# Stepwise mutation of a nanobody against a Pseudomonas cytoplasmic protein

The target is a cytoplasmic protein from Pseudomonas, possibly a single domain of it. The site combines a helical face, the loop that follows it, and neighbouring strands and loops.

Target sequence: MNHFDTELEKSLKTDNIHYERLPKKDEENLINKIQQKITFSGSQINWKILQNATDLSHIDKSLAFSEISEKLNSLGVQRVIFLGDSAIEYAYSIAIADLRRALDIFAEFPQHTYIFPEQLHWIACLAFEGHIDYADLPYDEA

Starting nanobody: EVQLVESGGGVVQPGGSLRLSCVASRITIKDYYMAWYRQTPGNQRDWLATISSRGITEYADSVKGRFTVSRDNAKNTVYLQMNSLRPEDTALYYCRDLFRRYWGQGTLVTVSS

Predicted complex (target, then binder):
């Protein structure tokens, strides 16, 4: 486990955030499913082709994180996956009650942070460059 | 474990060319978006180019027209052809799967007169 994951988990524990580190097999399965639902433009998800795409990049970061938290709570999910694309080696499952604080912690790392429920029907990204977006993902069980 | 191995770096004069390779093992890259990045000391990794699973490419403005990304799915390999190299292209070059967290050691490109 690299020093970024060690620092992350220390911060999560200090804030009493309920988290689980995903097994690599489970992480791989989630990544494979998400990749079938998205395309990329440059280094970022191609948000403009997804349903209900919302760009939060121009509002205050605290307000953007509150909107992401409210949106995820409205989905009725119990846990949310945080996946980093660079600094953080592992994906983490975070209890919905701790989501708002978890957003602040993960946002400090030098990476794109992807945030989605296990049901894979919604996704957000906190881009390292400061872009913040979310959108609906298509259902695979329709 | 999944590995991405970059190679083909070296020392070249301004205006010269290099071709970088990225060979993947333990995953089959044909269905994935692949990308090239570069990094200078003390800086974050900069995105350069992306190639889709269908071969559609996109480039950062700083390299557009000089760099070409391509793929050979039969060899599980992605390439970066770098032409008209400049001293500011000196960096460690990395490839990656855009959604997965796999980085190698990189391959060093030095452009000097």
């Amino acid at each position: 486990m690299n020093h970024f994951d060690t620092e992350l988990e220390k911060s999560l524990k200090t804030d009493n955030i309920h988290y689980e580190r995903l097994p690599k097999k489970d992480e791989e399965n989630l990544i494979n499913k998400i990749q079938q639902k998205i395309t990329f433009s440059g280094s970022q998800i191609n948000w403009k082709i997804l349903q209900n795409a919302t760009d939060l990049s121009h509002i205050d970061k605290s307000l953007a994180f509150s909107e992401i938290s409210e949106k995820l709570n409205s989905l009725g999910v119990q846990r949310v996956i945080f996946l980093g694309d660079s600094a953080i080696e592992y994906a983490y499952s975070i209890a919905i009650a701790d989501l708002r604080r978890a957003l602040d912690i993960f946002a400090e790392f030098p990476q794109h942070t992807y945030i989605f429920p296990e049901q894979l029907h919604w996704i957000a990204c906190l881009a390292f460059e400061g872009h913040i977006d979310y959108a609906d993902l298509p259902y695979d069980e329709a | 474990e999944v590995q991405l191995v970059e190679s083909g770096g070296g020392v070249v004069q301004p205006g010269g060319s290099l071709r970088l390779s990225c060979v993947a093992s333990r995953i089959t890259i044909k269905d994935y978006y692949m990308a090239w990045y570069r990094q200078t000391p003390g800086n974050q990794r900069d995105w350069l180019a992306t190639i889709s699973s269908r071969g559609i490419t996109e480039y950062a403005d700083s390299v557009k027209g000089r760099f070409t990304v391509s793929r050979d799915n039969a060899k599980n390999t992605v390439y970066l052809q770098m032409n008209s190299l400049r001293p500011e292209d000196t960096a460690l070059y990395y490839c990656r799967d855009l959604f997965r967290r796999y980085w190698g050691q990189g391959t060093l490109v030095t452009v000097s007169s």

Numbering runs sequentially along each chain, without an antibody scheme. All structures and binding effects here come from computation, not laboratory measurement. Each step mutates the incumbent, the best design so far, and is compared with it. The starting nanobody has no reliably modelled pose.

## Step 1: position 96

With isoleucine in place of Arg96 in the binder's CDR3, the design is predicted to bind worse. The mutation trades a positive charge for a branched hydrocarbon, but neither design docks convincingly, so contacts cannot explain the difference. The starting design remains the incumbent.

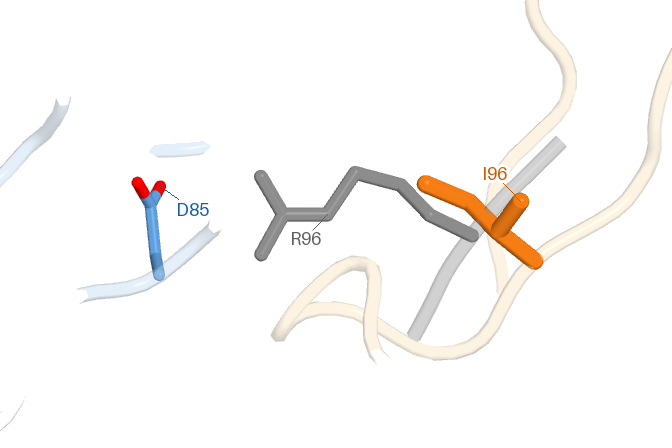
Isoleucine in place of Arg96 near target Asp85, with the old side chain gray, the new one orange and target residues blue. Dashes in these pictures mark polar contacts in a single prediction; the text counts only contacts that most of the models share.

## Step 2: positions 53, 58 and 99

The binder takes asparagine in place of Ser53 and aspartate in place of Glu58 in CDR2, and leucine in place of Phe99 in CDR3. Predicted binding is stronger.

A credible pose appears. Leu99 rests against target Ile31, Ile34, Gln35 and Tyr114, a largely nonpolar patch suited to an aliphatic side chain. Asp58 hydrogen-bonds to target Ser41 and the Gly42 backbone, while Asn53 has no lasting contact. The mutations cannot be credited separately, and all three carry forward.

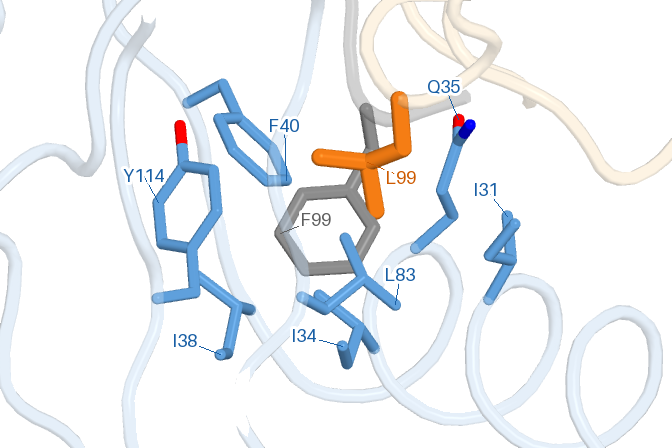
Leucine in place of Phe99, with target Ile31, Ile34, Gln35, Ile38, Phe40, Leu83 and Tyr114.

## Step 3: position 96

Lysine in place of Arg96 has a positive predicted effect. Arginine forms a salt bridge with target Asp85 and a hydrogen bond to its backbone; lysine keeps only the backbone bond. Around target Gln35, binder Arg100 gains a hydrogen bond, while Tyr32 loses its packing and Tyr33 its backbone bond. The slimmer lysine may let the binder settle differently, though the contacts alone do not explain the gain. Lys96 is kept.

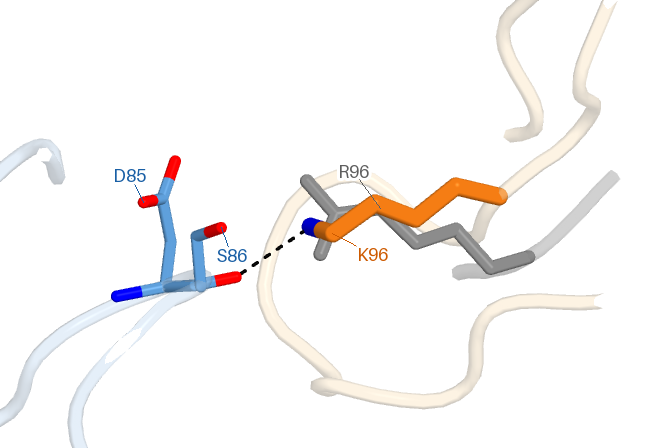
Lysine in place of Arg96, with target Asp85 and Ser86.

## Step 4: position 32

With leucine in place of Tyr32 in CDR1, the binder is predicted to bind better. Tyrosine only grazes target Glu28 and Gln35, and leucine only brushes Gln35. Binder Asp97 also loses a hydrogen bond to Gln35. No new contact accounts for the improvement, and Leu32 joins the incumbent.

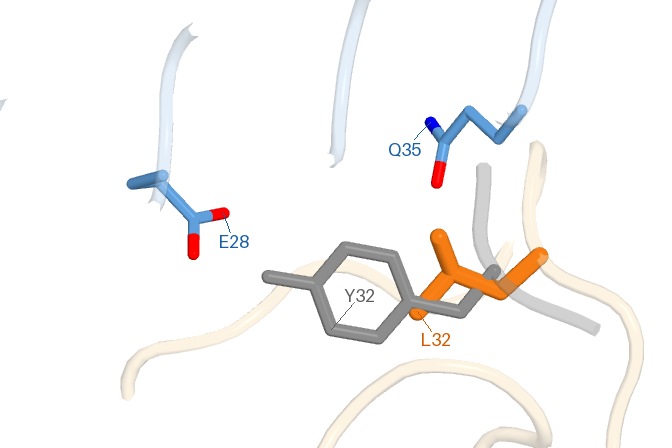
Leucine in place of Tyr32, with target Glu28 and Gln35.

## Step 5: position 33

Asparagine in place of Tyr33 in CDR1 makes predicted binding stronger. Tyrosine lies against target Thr39 and Phe40; asparagine stays against Phe40 and hydrogen-bonds to its backbone.

Binder Asn53 now hydrogen-bonds to target Thr39 and the backbones of Gln35 and Ile38, although Leu99 slips off Ile31. Removing the ring plausibly lets CDR2 reach the end of the helix, where small amides can pair with exposed backbone. Asn33 carries forward.

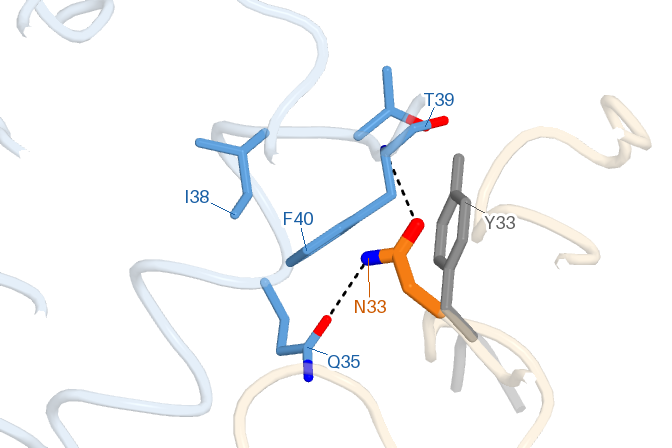
Asparagine in place of Tyr33, with target Gln35, Ile38, Thr39 and Phe40.

## Step 6: positions 33 and 96

With lysine in place of Asn33 and isoleucine in place of Lys96, the design is predicted to bind far worse. No dependable pose remains. The old residues bond to the backbones of target Phe40 and Asp85, respectively. Lysine may be too long for the first role, and isoleucine's side chain cannot hydrogen-bond, but either or both could be responsible. The incumbent stands.

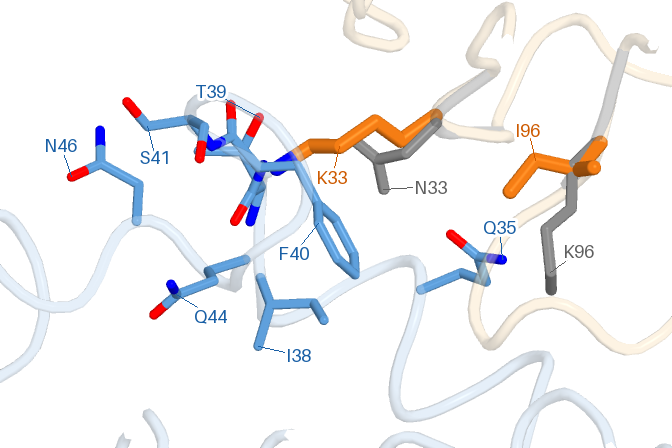
Lysine in place of Asn33 and isoleucine in place of Lys96, laid onto the earlier pose, with target residues including Thr39, Phe40 and Ser41.

## Step 7: positions 28, 54 and 96

This step puts serine in place of Thr28 in CDR1, aspartate in place of Arg54 in CDR2, and arginine in place of Lys96. The predicted effect is strongly negative.

Position 28 stays clear of the target. Arg96 restores the Asp85 salt bridge, but the short, charged Asp54 gives up arginine's packing on target Thr39. Binder Asn53 also leaves Thr39, and Asn33 loses its Phe40 backbone bond. A looser hold on this loop probably outweighs the salt bridge. None of the mutations is kept.

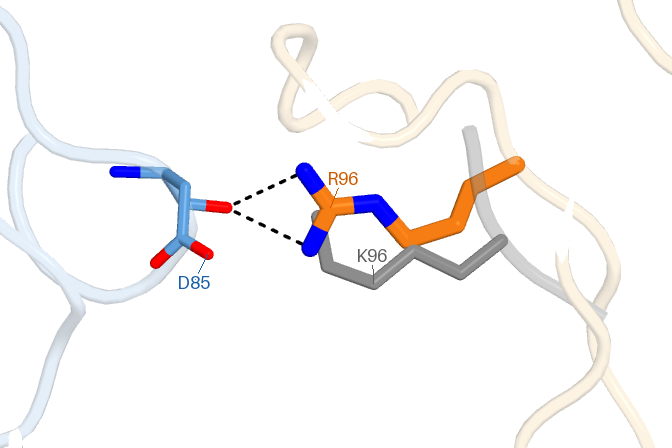
Arginine in place of Lys96, with target Asp85.

## Step 8: positions 54 and 101

Given leucine in place of Arg54 and histidine in place of Arg101 in CDR3, the binder is predicted to bind better.

Leu54 preserves the packing on target Thr39 without a charge. Arg101 reaches widely, forming a salt bridge with target Glu27 and a bond to the Glu89 backbone, but it also lies near the like-charged Lys24. His101 simply rests on Ser86 and Glu89. Meanwhile, binder Leu99 regains Ile31 and leaves Ile34 and Ile38. Relief of repulsion may contribute, though neither mutation is isolated. Both enter the incumbent.

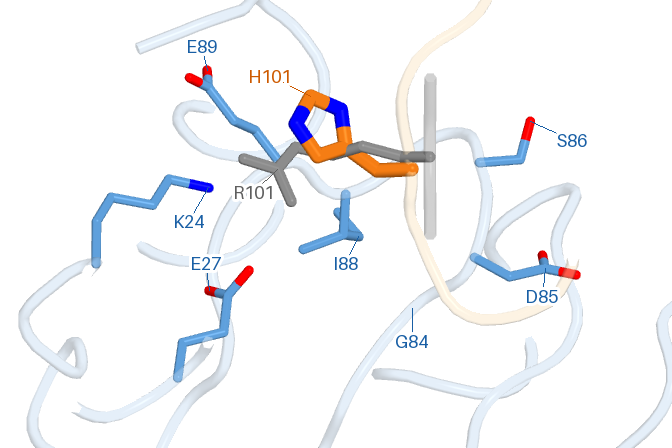
Histidine in place of Arg101, with target residues including Lys24, Glu27, Ser86 and Glu89.

## Step 9: position 53

Arginine in place of Asn53 leaves predicted binding much weaker, and the pose becomes unreliable. Asparagine bonds to target Thr39 and the Gln35 and Ile38 backbones. A long, charged side chain probably cannot fit that close arrangement. Asn53 stays.

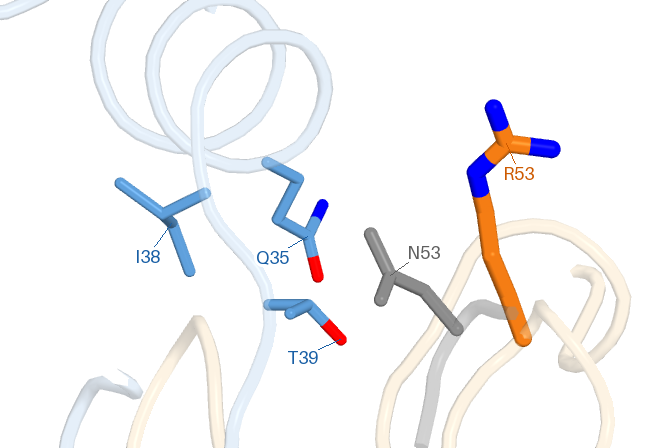
Arginine in place of Asn53, laid onto the earlier pose, with target Gln35, Ile38 and Thr39.

## Step 10: positions 50 and 100

For isoleucine in place of Thr50 in CDR2 and glycine in place of Arg100 in CDR3, the predicted effect is large and negative.

Ile50 touches target Gly42 but lacks the hydroxyl to bond with its backbone. Gly100 forfeits arginine's salt bridge with Glu28, hydrogen bond to Asn32 and packing on Ile31. Binder Asn33 also shifts from Phe40 to Gln35, and Ser52 loses its Thr39 bond. Both mutations remove polar anchors, so their shares of the loss are unknown. The incumbent holds.

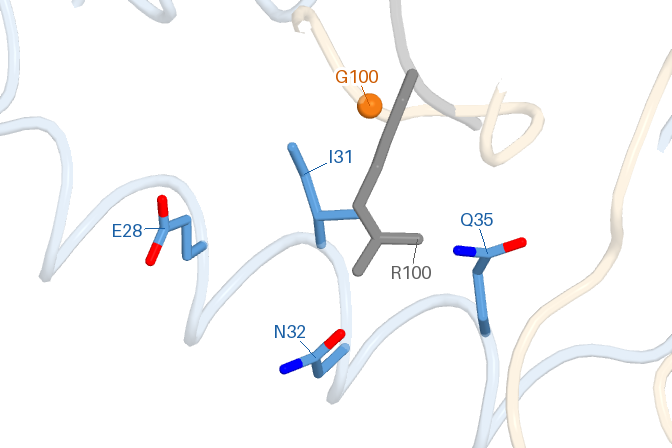
Glycine in place of Arg100, with target Glu28, Ile31, Asn32 and Gln35.

## Step 11: positions 33 and 98

With tyrosine in place of Asn33 and arginine in place of Leu98 in CDR3, predicted binding is far weaker. The model finds no convincing pose. Both old residues lie against target Phe40, and added bulk and charge plausibly disturb the fit around that nonpolar ring. The pair is discarded.

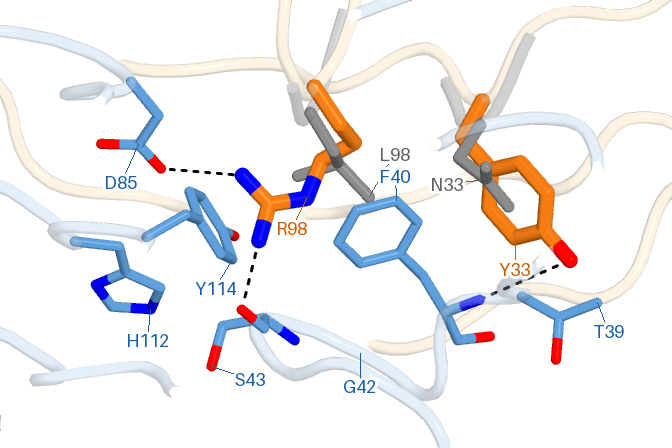
Arginine in place of Leu98 and tyrosine in place of Asn33, with target residues including Phe40, Asp85 and Tyr114.

## Step 12: position 96

Arginine in place of Lys96, this time alone, is predicted to bind far worse. The salt bridge with target Asp85 returns, and binder Leu32 and Asn33 engage Gln35. However, Ser52 loses its bond to Thr39, Asn53 its packing there, and Arg100 its salt bridge with Glu28. Together with step 3, this suggests that arginine gains its local charge pair by displacing the rest of the interface. Lys96 remains.

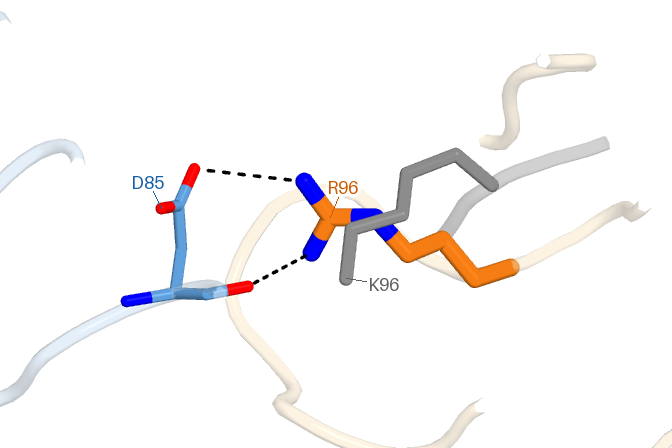
Arginine in place of Lys96, with target Asp85.

## Step 13: positions 33 and 53

Tyrosine in place of Asn33, together with aspartate in place of Asn53, has a sharply negative predicted effect.

Tyr33 retains the packing and backbone bond at target Phe40, but Asp53 makes no stable contact. Binder Ser52 and Leu54 also lose Thr39. Aspartate cannot donate hydrogen bonds to backbone carbonyls as asparagine can, yet Asn53 is also disengaged beside Tyr33 before step 5, so either mutation could be the cause. Neither is adopted.

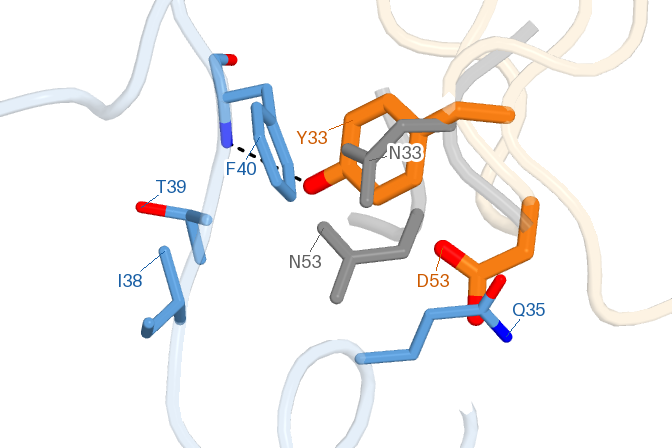
Tyrosine in place of Asn33 and aspartate in place of Asn53, with target Gln35, Ile38, Thr39 and Phe40.

## Step 14: positions 31, 58 and 101

The binder receives asparagine in place of Asp31 in CDR1, alanine in place of Asp58, and arginine in place of His101. Predicted binding is much weaker.

Position 31 only skims target Gln35 either way. Ala58 loses the hydrogen bond to the Gly42 backbone. Arg101 recovers the Glu27 salt bridge and bonds to the backbones of Gly84, Ile88 and Glu89, but again approaches Lys24. The lost bond, the repulsion or both may outweigh these additions. The incumbent is unchanged.

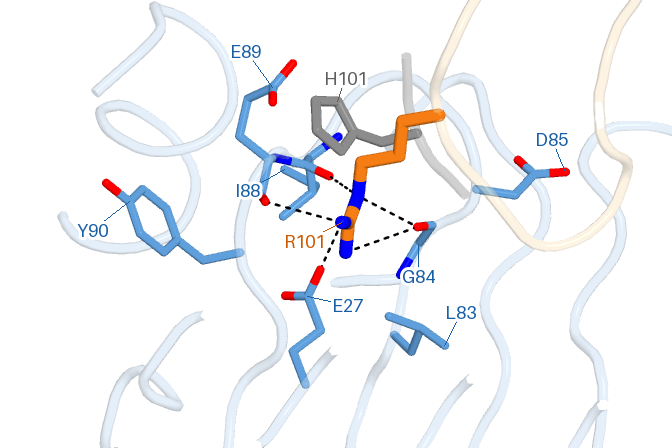
Arginine in place of His101, with target residues including Glu27, Gly84, Ile88 and Glu89.

## Step 15: position 52

With tyrosine in place of Ser52 in CDR2, the design is predicted to bind far worse. Serine hydrogen-bonds to target Thr39, whereas tyrosine lies against Phe40 and Gly42. Binder Asn53 loses Thr39, and Asn33 its Phe40 backbone bond. The ring probably pushes these neighbours out of position. Ser52 is retained.

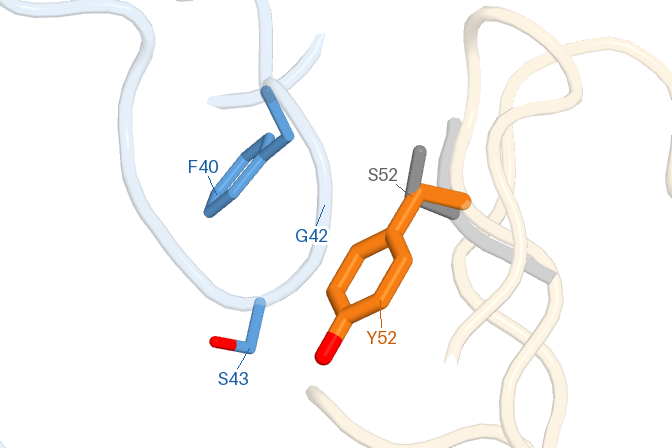
Tyrosine in place of Ser52, with the old binder laid onto the new pose beside target Phe40, Gly42 and Ser43.

## The resulting design

The best design is the one from step 8, which has a confidently modelled interface and is predicted to bind far better than the start. It carries Leu32, Asn33, Asn53, Leu54, Asp58, Lys96, Leu99 and His101.

Final nanobody: EVQLVESGGGVVQPGGSLRLSCVASRITIKDLNMAWYRQTPGNQRDWLATISNLGITDYADSVKGRFTVSRDNAKNTVYLQMNSLRPEDTALYYCKDLLRHYWGQGTLVTVSS

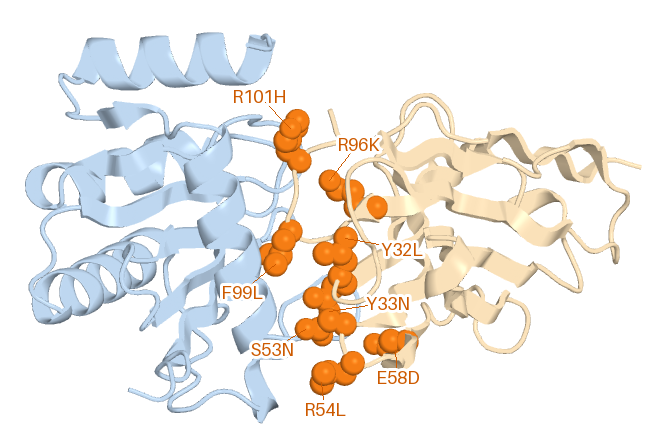
The final complex, with the target pale blue, the binder pale orange and the mutated side chains as orange spheres.

## What the predictions favor

Along the target's Gln35 to Gly42 stretch, the predictions favor small hydrogen-bonding side chains. Binder Asn33 meets the Phe40 backbone, Ser52 and Asn53 meet Thr39, and Thr50 and Asp58 meet the Gly42 backbone. Leucines supply packing: Leu54 on Thr39, Leu98 on Phe40, and Leu99 on Ile31, Gln35, Phe40 and Tyr114.

Elsewhere, binder Lys96 bonds to the target's Asp85 backbone, Arg100 pairs with Glu28, and His101 rests on Ser86 and Glu89. Framework residues Gln44, Trp47 and Trp103 complete the interface. Support for binder positions 50, 54, 58 and 98 to 101 comes only from combined mutations.

Single mutations argue against tyrosine at binder positions 32, 33 and 52, and against arginine at 53 and 96. An extra salt bridge or a larger ring is disfavored when it costs the close contacts around target Thr39 and Phe40.